# Fitting a minibinder to a PP2 domain-containing protein

The surface this binder covers lies mostly near the N-terminus of its target, a PP2 domain-containing protein. Helices and loops there display leucines, prolines, a valine, a tryptophan and a tyrosine, along with positively charged arginines.

Target sequence: QNRLKMDPEEVEARKYLGLQVQLGHCLSYILPQADEKLLWPSYIPLFDQLVYGISLNNGAQKYYLNKQTNSNRVYIPPKSLNIAWGHDPRYWKWELLEEWDKRALLAVLIKVNWFDVRGSVKASLLSSRILYLVAFVVYFNEDAHGWHVPVNLVLKKPNGCKIESKVNIEGKPKGEYFEVDAGELILDNCGCGDSGIIEFAMYEHGSHEKRGLVMKGVILRSKASDGCPHANVK

Starting 82-residue minibinder: GSLYEGLDAPVALKPLGNDKSAWFMEVRTDDIQILVIAPGLTKAQIQAIVDQAKEDPEGLEDFLEELQEEDPEIKYMVIRVN

Computed backbone of the complex, before any changes:
Amino acid sequence: QNRLKMDPEEVEARKYLGLQVQLGHCLSYILPQADEKLLWPSYIPLFDQLVYGISLNNGAQKYYLNKQTNSNRVYIPPKSLNIAWGHDPRYWKWELLEEWDKRALLAVLIKVNWFDVRGSVKASLLSSRILYLVAFVVYFNEDAHGWHVPVNLVLKKPNGCKIESKVNIEGKPKGEYFEVDAGELILDNCGCGDSGIIEFAMYEHGSHEKRGLVMKGVILRSKASDGCPHANVK
Amino acid sequence: GSLYEGLDAPVALKPLGNDKSAWFMEVRTDDIQILVIAPGLTKAQIQAIVDQAKEDPEGLEDFLEELQEEDPEIKYMVIRVN
């Protein structure tokens, strides 16, 4: 019998991957989109690879299996965002900045009046029945200016429901990444395949000049506390 | 034609990410949703795997092990929902 020949640690890893499928993590949707060779047929190396993170769809997203929350975590790099004036070197420059991954190409705002950054992601990349936060990840460089007016945030859920808010980011420290929350959502059930689109935007269209924001991307992560996964304890 | 034409479905076969030498096969039964199969399988072998998963899903790993003994280049991984 196959189970009698398998190490207990491999049996546990196999069970853990099955639990992710049972919880609606859509591995059957995610694994075929991997940009890199997956470390199969052993279960532990594959599990560890997913926790470390894998690139999807020619670098359009990066996917992580978050062990602490038993949920999918997704990062969308700035190259996958629609940045107004983003192709015009008078207004935005694209720099390879040192990150933990070393080769992150980030969008650096030189100056604009019309600040508008938008993106979307398939809901099938996220876990069902997990409270998610969708946030823009940014920081202020030495040139940061013009952020005294709150920025507008939009999150549009697959069901068409919108969250709109204004966030004051003026007081944020320079040189440190911070999150600008676009909103929260819970997906009702496993929507493996064509389960709809999550849309998000961060914008400010006033006539004043804005400078020195560095766009790292968008993160979609669990808001679950370090308590029970089914309880919203903060 | 394509390996997945003419199969007695429901089976989806896709290249496994950027590794075009490996196939992801998803067989949907009560117990099994994800199955990863190496390339080089004949259409008849793929159909036999699907039939095994439908008729005796508990014996699928033993079946695949036997297939691998006959062809050691076959590699597989089964992820179950129980």
């Amino acid at each position: 019998q196959n189970r009698l020949k398998m190490d207990p640690e491999e049996v546990e890893a196999r069970k853990y991957l099955g639990l992710q499928v049972q919880l609606g993590h859509c591995l059957s949707y995610i694994l075929p989109q991997a940009d890199e060779k997956l470390l199969w047929p052993s279960y532990i190396p594959l599990f560890d690879q997913l926790v470390y993170g894998i690139s999807l769809n020619n670098g359009a997203q990066k996917y992580y299996l978050n062990k602490q929350t038993n949920s999918n975590r997704v990062y969308i790099p700035p190259k996958s965002l629609n940045i107004a004036w983003g192709h015009d070197p008078r207004y935005w420059k694209w720099e390879l900045l040192e990150e933990w991954d070393k080769r992150a190409l980030l969008a650096v705002l030189i100056k604009v009046n019309w600040f508008d950054v938008r993106g979307s992601v398939k809901a099938s990349l996220l876990s069902s029945r997990i409270l998610y936060l969708v946030a823009f990840v940014v920081y202020f460089n030495e040139d940061a200016h013009g952020w005294h007016v709150p920025v507008n945030l939009v999150l549009k859920k697959p069901n068409g429901c919108k969250i709109e808010s204004k966030v004051n980011i003026e007081g944020k420290p320079k040189g440190e990444y911070f999150e600008v929350d676009a909103g929260e959502l819970i997906l009702d059930n496993c929507g493996c395949g064509d389960s709809g689109i999550i849309e998000f935007a961060m914008y400010e269209h006033g006539s004043h000049e804005k400078r020195g924001l560095v766009m790292k991307g968008v993160i979609l992560r669990s808001k679950a506390s370090d308590g029970c996964p089914h309880a919203n304890v903060k | 034609g394509s390996l997945y034409e003419g199969l007695d479905a429901p089976v989806a076969l896709k290249p496994l990410g950027n590794d075009k030498s490996a196939w992801f096969m998803e067989v949907r039964t009560d117990d099994i949703q994800i199955l990863v199969i190496a390339p080089g399988l004949t259409k008849a072998q793929i159909q036999a795997i699907v039939d095994q998963a439908k008729e005796d899903p508990e014996g699928l790993e033993d079946f695949l092990e036997e297939l691998q003994e006959e062809d050691p280049e076959i590699k597989y991984m089964v992820i179950r929902v129980n």

All structures and outcomes here come from computer predictions, not measurements. Each candidate is built on the best design so far, called the template, and its substitutions carry forward only if it improves on that design.

## 1. I46L

Binder I46, in the first helix, has no consistent contact with the target. Leucine is predicted to be neutral. It makes no steady contact either, so the interface probably feels little of the change.

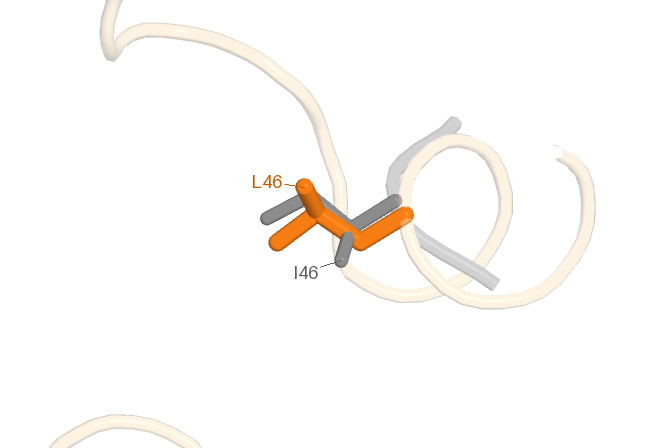
I46L, with the old side chain gray and the new one orange; target residues, otherwise blue, are too distant to appear. Throughout, dashed lines are the polar contacts of just the one model drawn; the text counts only contacts that most of the models share.

## 2. S21Y and D62E

The binder's loop residue S21 has no regular partner, while D62, in the second helix, grazes target N2. This candidate comes out behind in the prediction. The model cannot place it reliably, leaving the cause unclear.

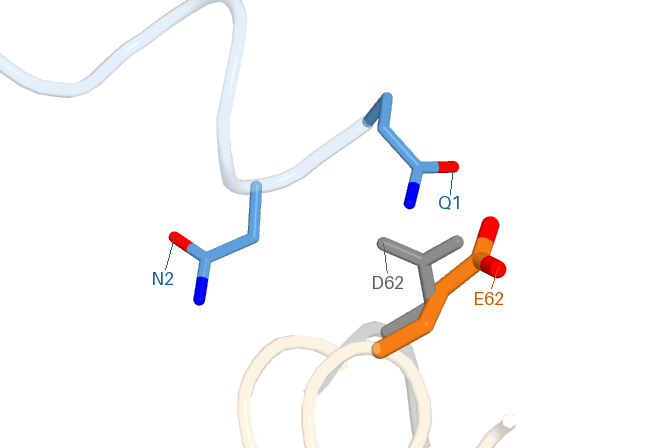
D62E overlaid on the template's pose, beside target Q1 and N2.

## 3. K75T and R80S

Binder K75, in the fourth strand, rests on target W40 and P41. The binder's loop residue R80 sits near the like charges of target R3 and R14. The pair scores level with the template. Threonine keeps lysine's partners and serine brushes target G18, but easing the apparent repulsion brings no net gain in this combination.

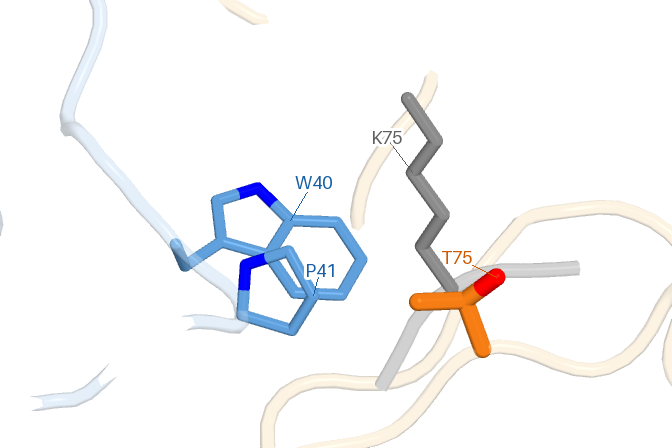
K75T beside target W40 and P41.

## 4. N82Q

The binder's last residue, N82, only skims target Q22. By the model, glutamine leaves it about as likely to bind. Q82 reaches target L19 and forms a backbone hydrogen bond to Q22, but contacts at a potentially mobile chain end may be worth little.

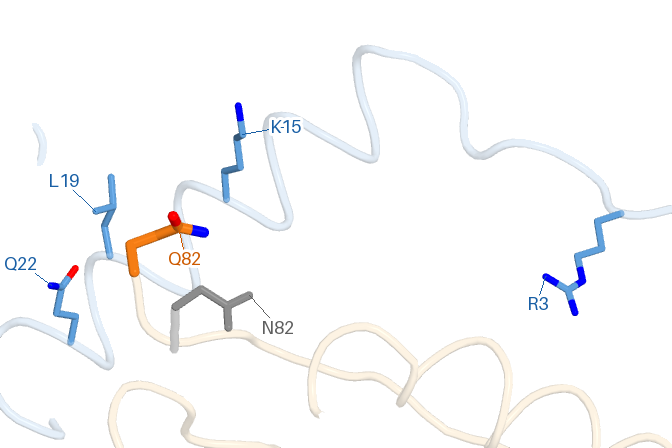
N82Q with target R3, K15, L19 and Q22.

## 5. E65D and V81N

Binder E65, in the second helix, lightly touches target K5, and V81, in the binder's tail, lies against target V21 and Q22. The prediction is essentially unchanged. D65 grazes target Q1 and N81 makes only glancing contacts, suggesting that the valine's packing is dispensable.

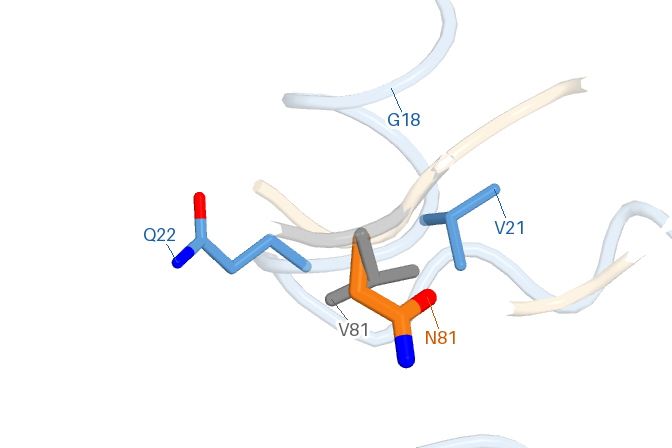
V81N near target G18, V21 and Q22.

## 6. P39A

Binder P39, in the third strand, makes no lasting target contact. Alanine comes out far ahead in the prediction, and this candidate becomes the template.

A39 packs against target W40, which binder L16 no longer touches. Elsewhere, binder L35 meets target V21, while binder E61 and D62 engage target R3, although both R3 contacts also appeared in the neutral fifth candidate. Proline lacks a backbone amide hydrogen and often distorts strands, so alanine may let the sheet settle better while offering the tryptophan a methyl group.

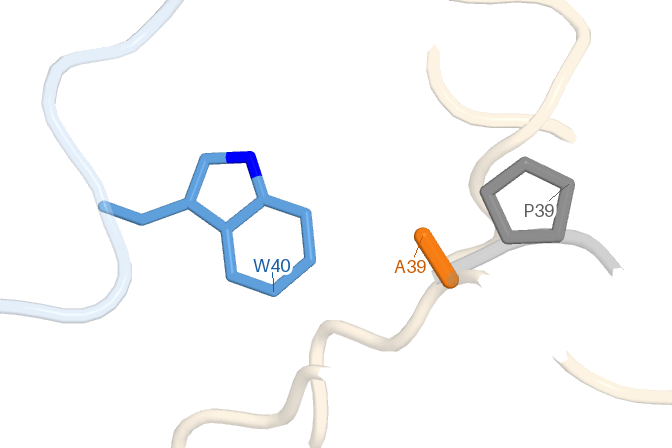
P39A beside target W40.

## 7. F24R and I37E

Binder F24, in the second strand, covers target S28, L31 and P32, while I37, in the third, leans on target W40. The candidate scores far below the template, and its placement on the target is uncertain. Burying charges against these largely nonpolar partners is probably costly, though the two effects cannot be separated.

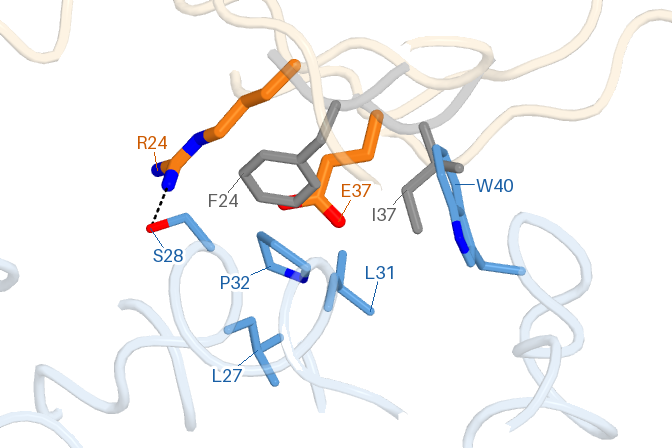
F24R and I37E with target L27, S28, L31, P32 and W40.

## 8. Y76L

In the binder's fourth strand, Y76 makes only marginal contact with target W40 and P41. Leucine is predicted to be deleterious. It grazes the same residues, and binder A22 gains contact with W40, so the interface offers no clear explanation. The ring may help support the binder's own fold.

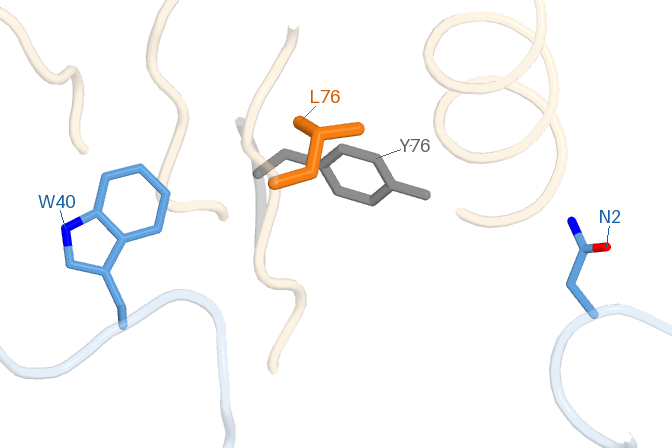
Y76L with target N2 and W40.

## 9. K14R and L35H

Binder K14, in the first strand, touches target P32, and L35, in the third, touches target V21. By the model, this candidate is less likely to bind. The arginine retains P32 and the histidine meets target V21, L27 and S28, while binder V81 loses V21. A polar ring may suit this greasy patch poorly, but either substitution could be responsible.

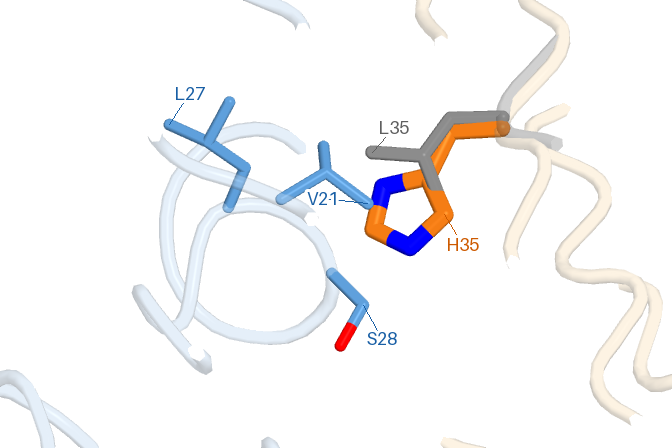
L35H among target V21, L27 and S28.

## 10. M77Q

From the fourth strand, binder M77 nestles among target W40, P41, Y43 and L46. Glutamine comes out far behind in the prediction. It adds hydrogen bonds to the backbone of target P41 and S42 but loses target L46. Those bonds probably fail to repay the cost of stripping water from an amide in a hydrophobic pocket.

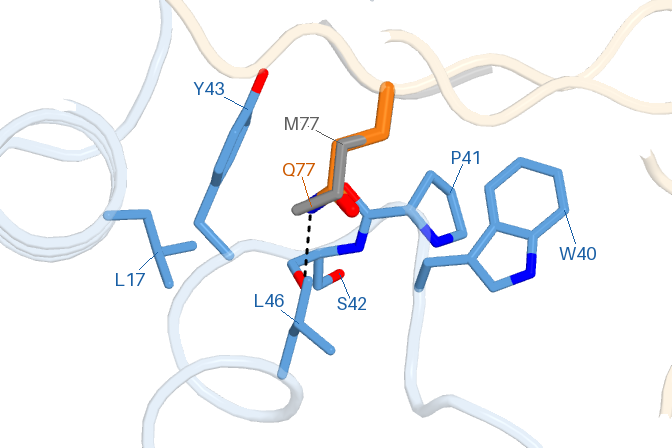
M77Q surrounded by target L17, W40, P41, S42, Y43 and L46.

## 11. E61D

Binder E61, in the second helix, lies along target R3 and forms salt bridges with target R3 and R14. Aspartate scores below the template. It holds only R14, and binder D62 also loses its bridge to R3. The charge is the same, so the shorter reach is the likely problem.

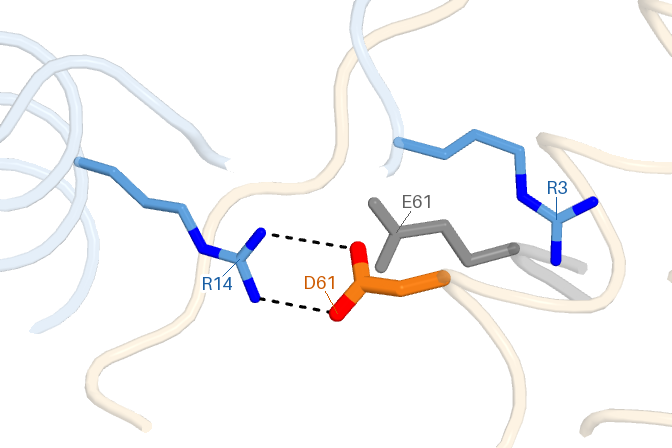
E61D with target R3 and R14.

## 12. Q33H and I46L

Binder Q33, in the third strand, rests against target V21, while binder I46 still has no steady partner. Together, the substitutions are predicted to be beneficial, and both enter the template.

H33 stays on V21, and the new leucine remains off the interface. Binder M77 adds target S42, while binder V81 releases V21. Since I46L alone was neutral on the starting design, histidine is the likelier contributor, perhaps by presenting a flat face to the valine, though it is not tested alone.

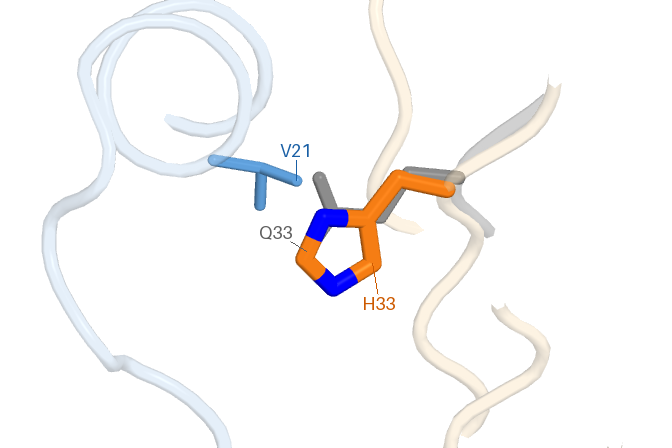
Q33H beside target V21.

## 13. I79V

Binder I79, in the fourth strand, packs against target L17. Valine comes out behind in the prediction. It still reaches L17, but binder H33, L35 and M77 lose target V21, L27 and S42, respectively. Despite gains elsewhere, removing a carbon here seems to loosen the sheet's fit.

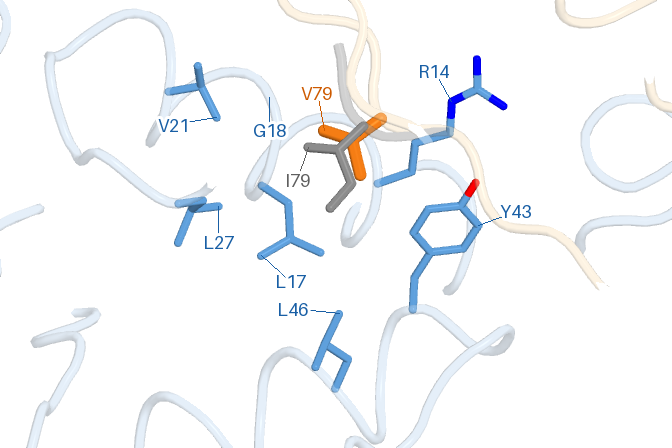
I79V with nearby target residues, including L17, V21, L27 and Y43.

## 14. F24L

The ring of binder F24 lies across target S28, L31 and P32. Leucine scores about even with the template, so phenylalanine stays. The leucine keeps the same partners, suggesting that hydrophobic bulk matters more here than aromaticity.

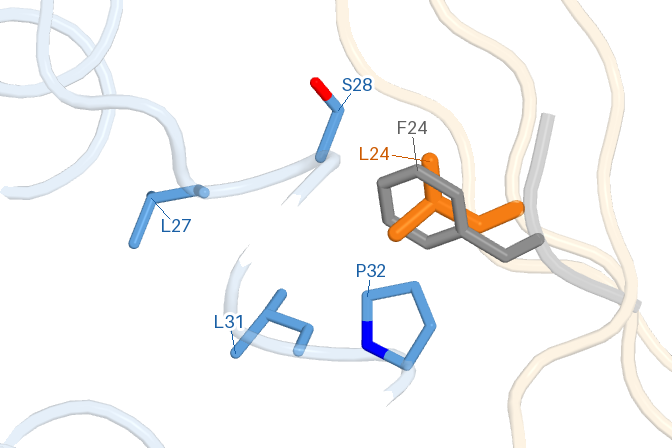
F24L against target L27, S28, L31 and P32.

## 15. E26D and V78A

Binder E26, in the second strand, packs against and hydrogen-bonds to target S28. In the fourth strand, V78 bonds to target Y43 through its backbone. The model rates this candidate less likely to bind. Both hydrogen bonds survive, but D26 no longer packs against S28. That loss, or alanine's weaker preference for strands, could explain the decline.

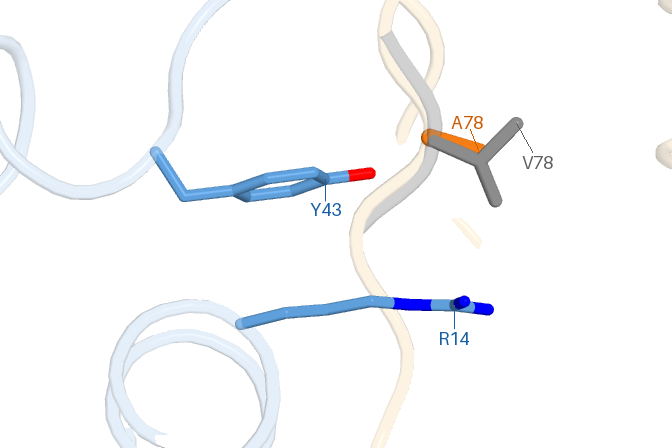
V78A near target R14 and Y43.

## 16. D62W and I79Q

Binder D62 forms a salt bridge with target R3, and binder I79 sits on target L17. The pair is predicted to be strongly deleterious. W62 scarcely reaches R3, and binder E61 loses its hold on that arginine too. Q79 touches target L17 and G18, while binder H33 leaves target V21. Lost charge pairing and an amide in nonpolar surroundings may both contribute.

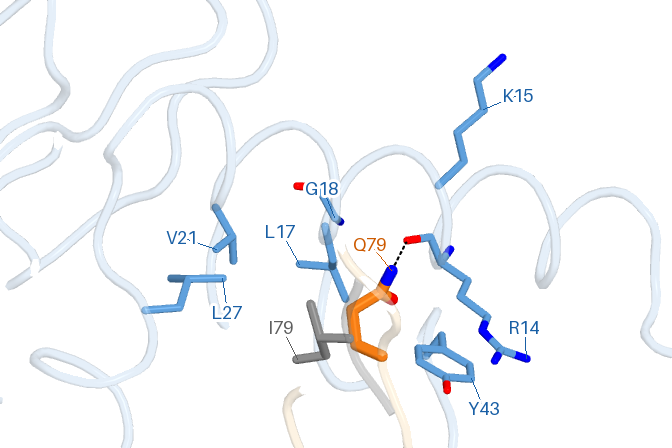
I79Q with surrounding target residues, including L17, G18 and V21.

## What this target wants

The best design is candidate 12, which carries Q33H, P39A and I46L. It scores far above the start, with a confidently predicted interface.

Final sequence: GSLYEGLDAPVALKPLGNDKSAWFMEVRTDDIHILVIAAGLTKAQLQAIVDQAKEDPEGLEDFLEELQEEDPEIKYMVIRVN

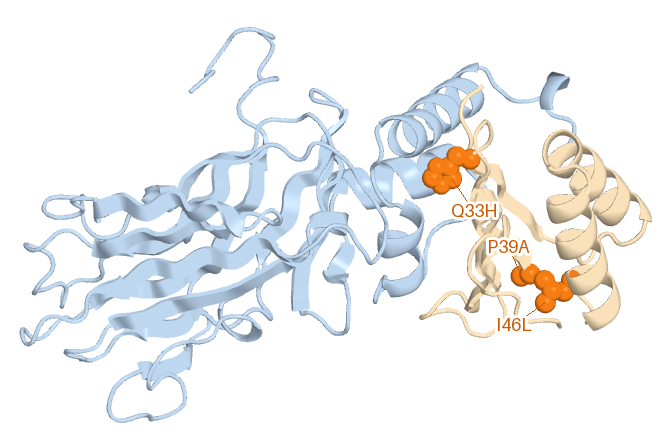
The final complex, with the target pale blue, the binder pale orange and the side chains that differ from the start as orange spheres.

The predictions favor a largely hydrophobic sheet face: binder M77 in the pocket around target W40 and Y43, I79 against target L17, and phenylalanine or leucine at 24 over target L31 and P32. Alanine at binder position 39, beside target W40, gives the clearest gain, and histidine at 33 probably helps against target V21. Paired substitutions also suggest keeping binder L35 and I37 nonpolar.

Among polar contacts, the model prefers glutamate at binder position 61, long enough to span target R3 and R14. Less certainly, it favors binder D62 beside R3 and binder E26 on target S28.

The changes it disfavors are charges or amides in the central hydrophobic patch, shorter side chains at binder positions 61 and 79, proline at 39 and leucine at 76. The binder's tail appears tolerant, and extra hydrogen bonds alone do not ensure better predicted binding.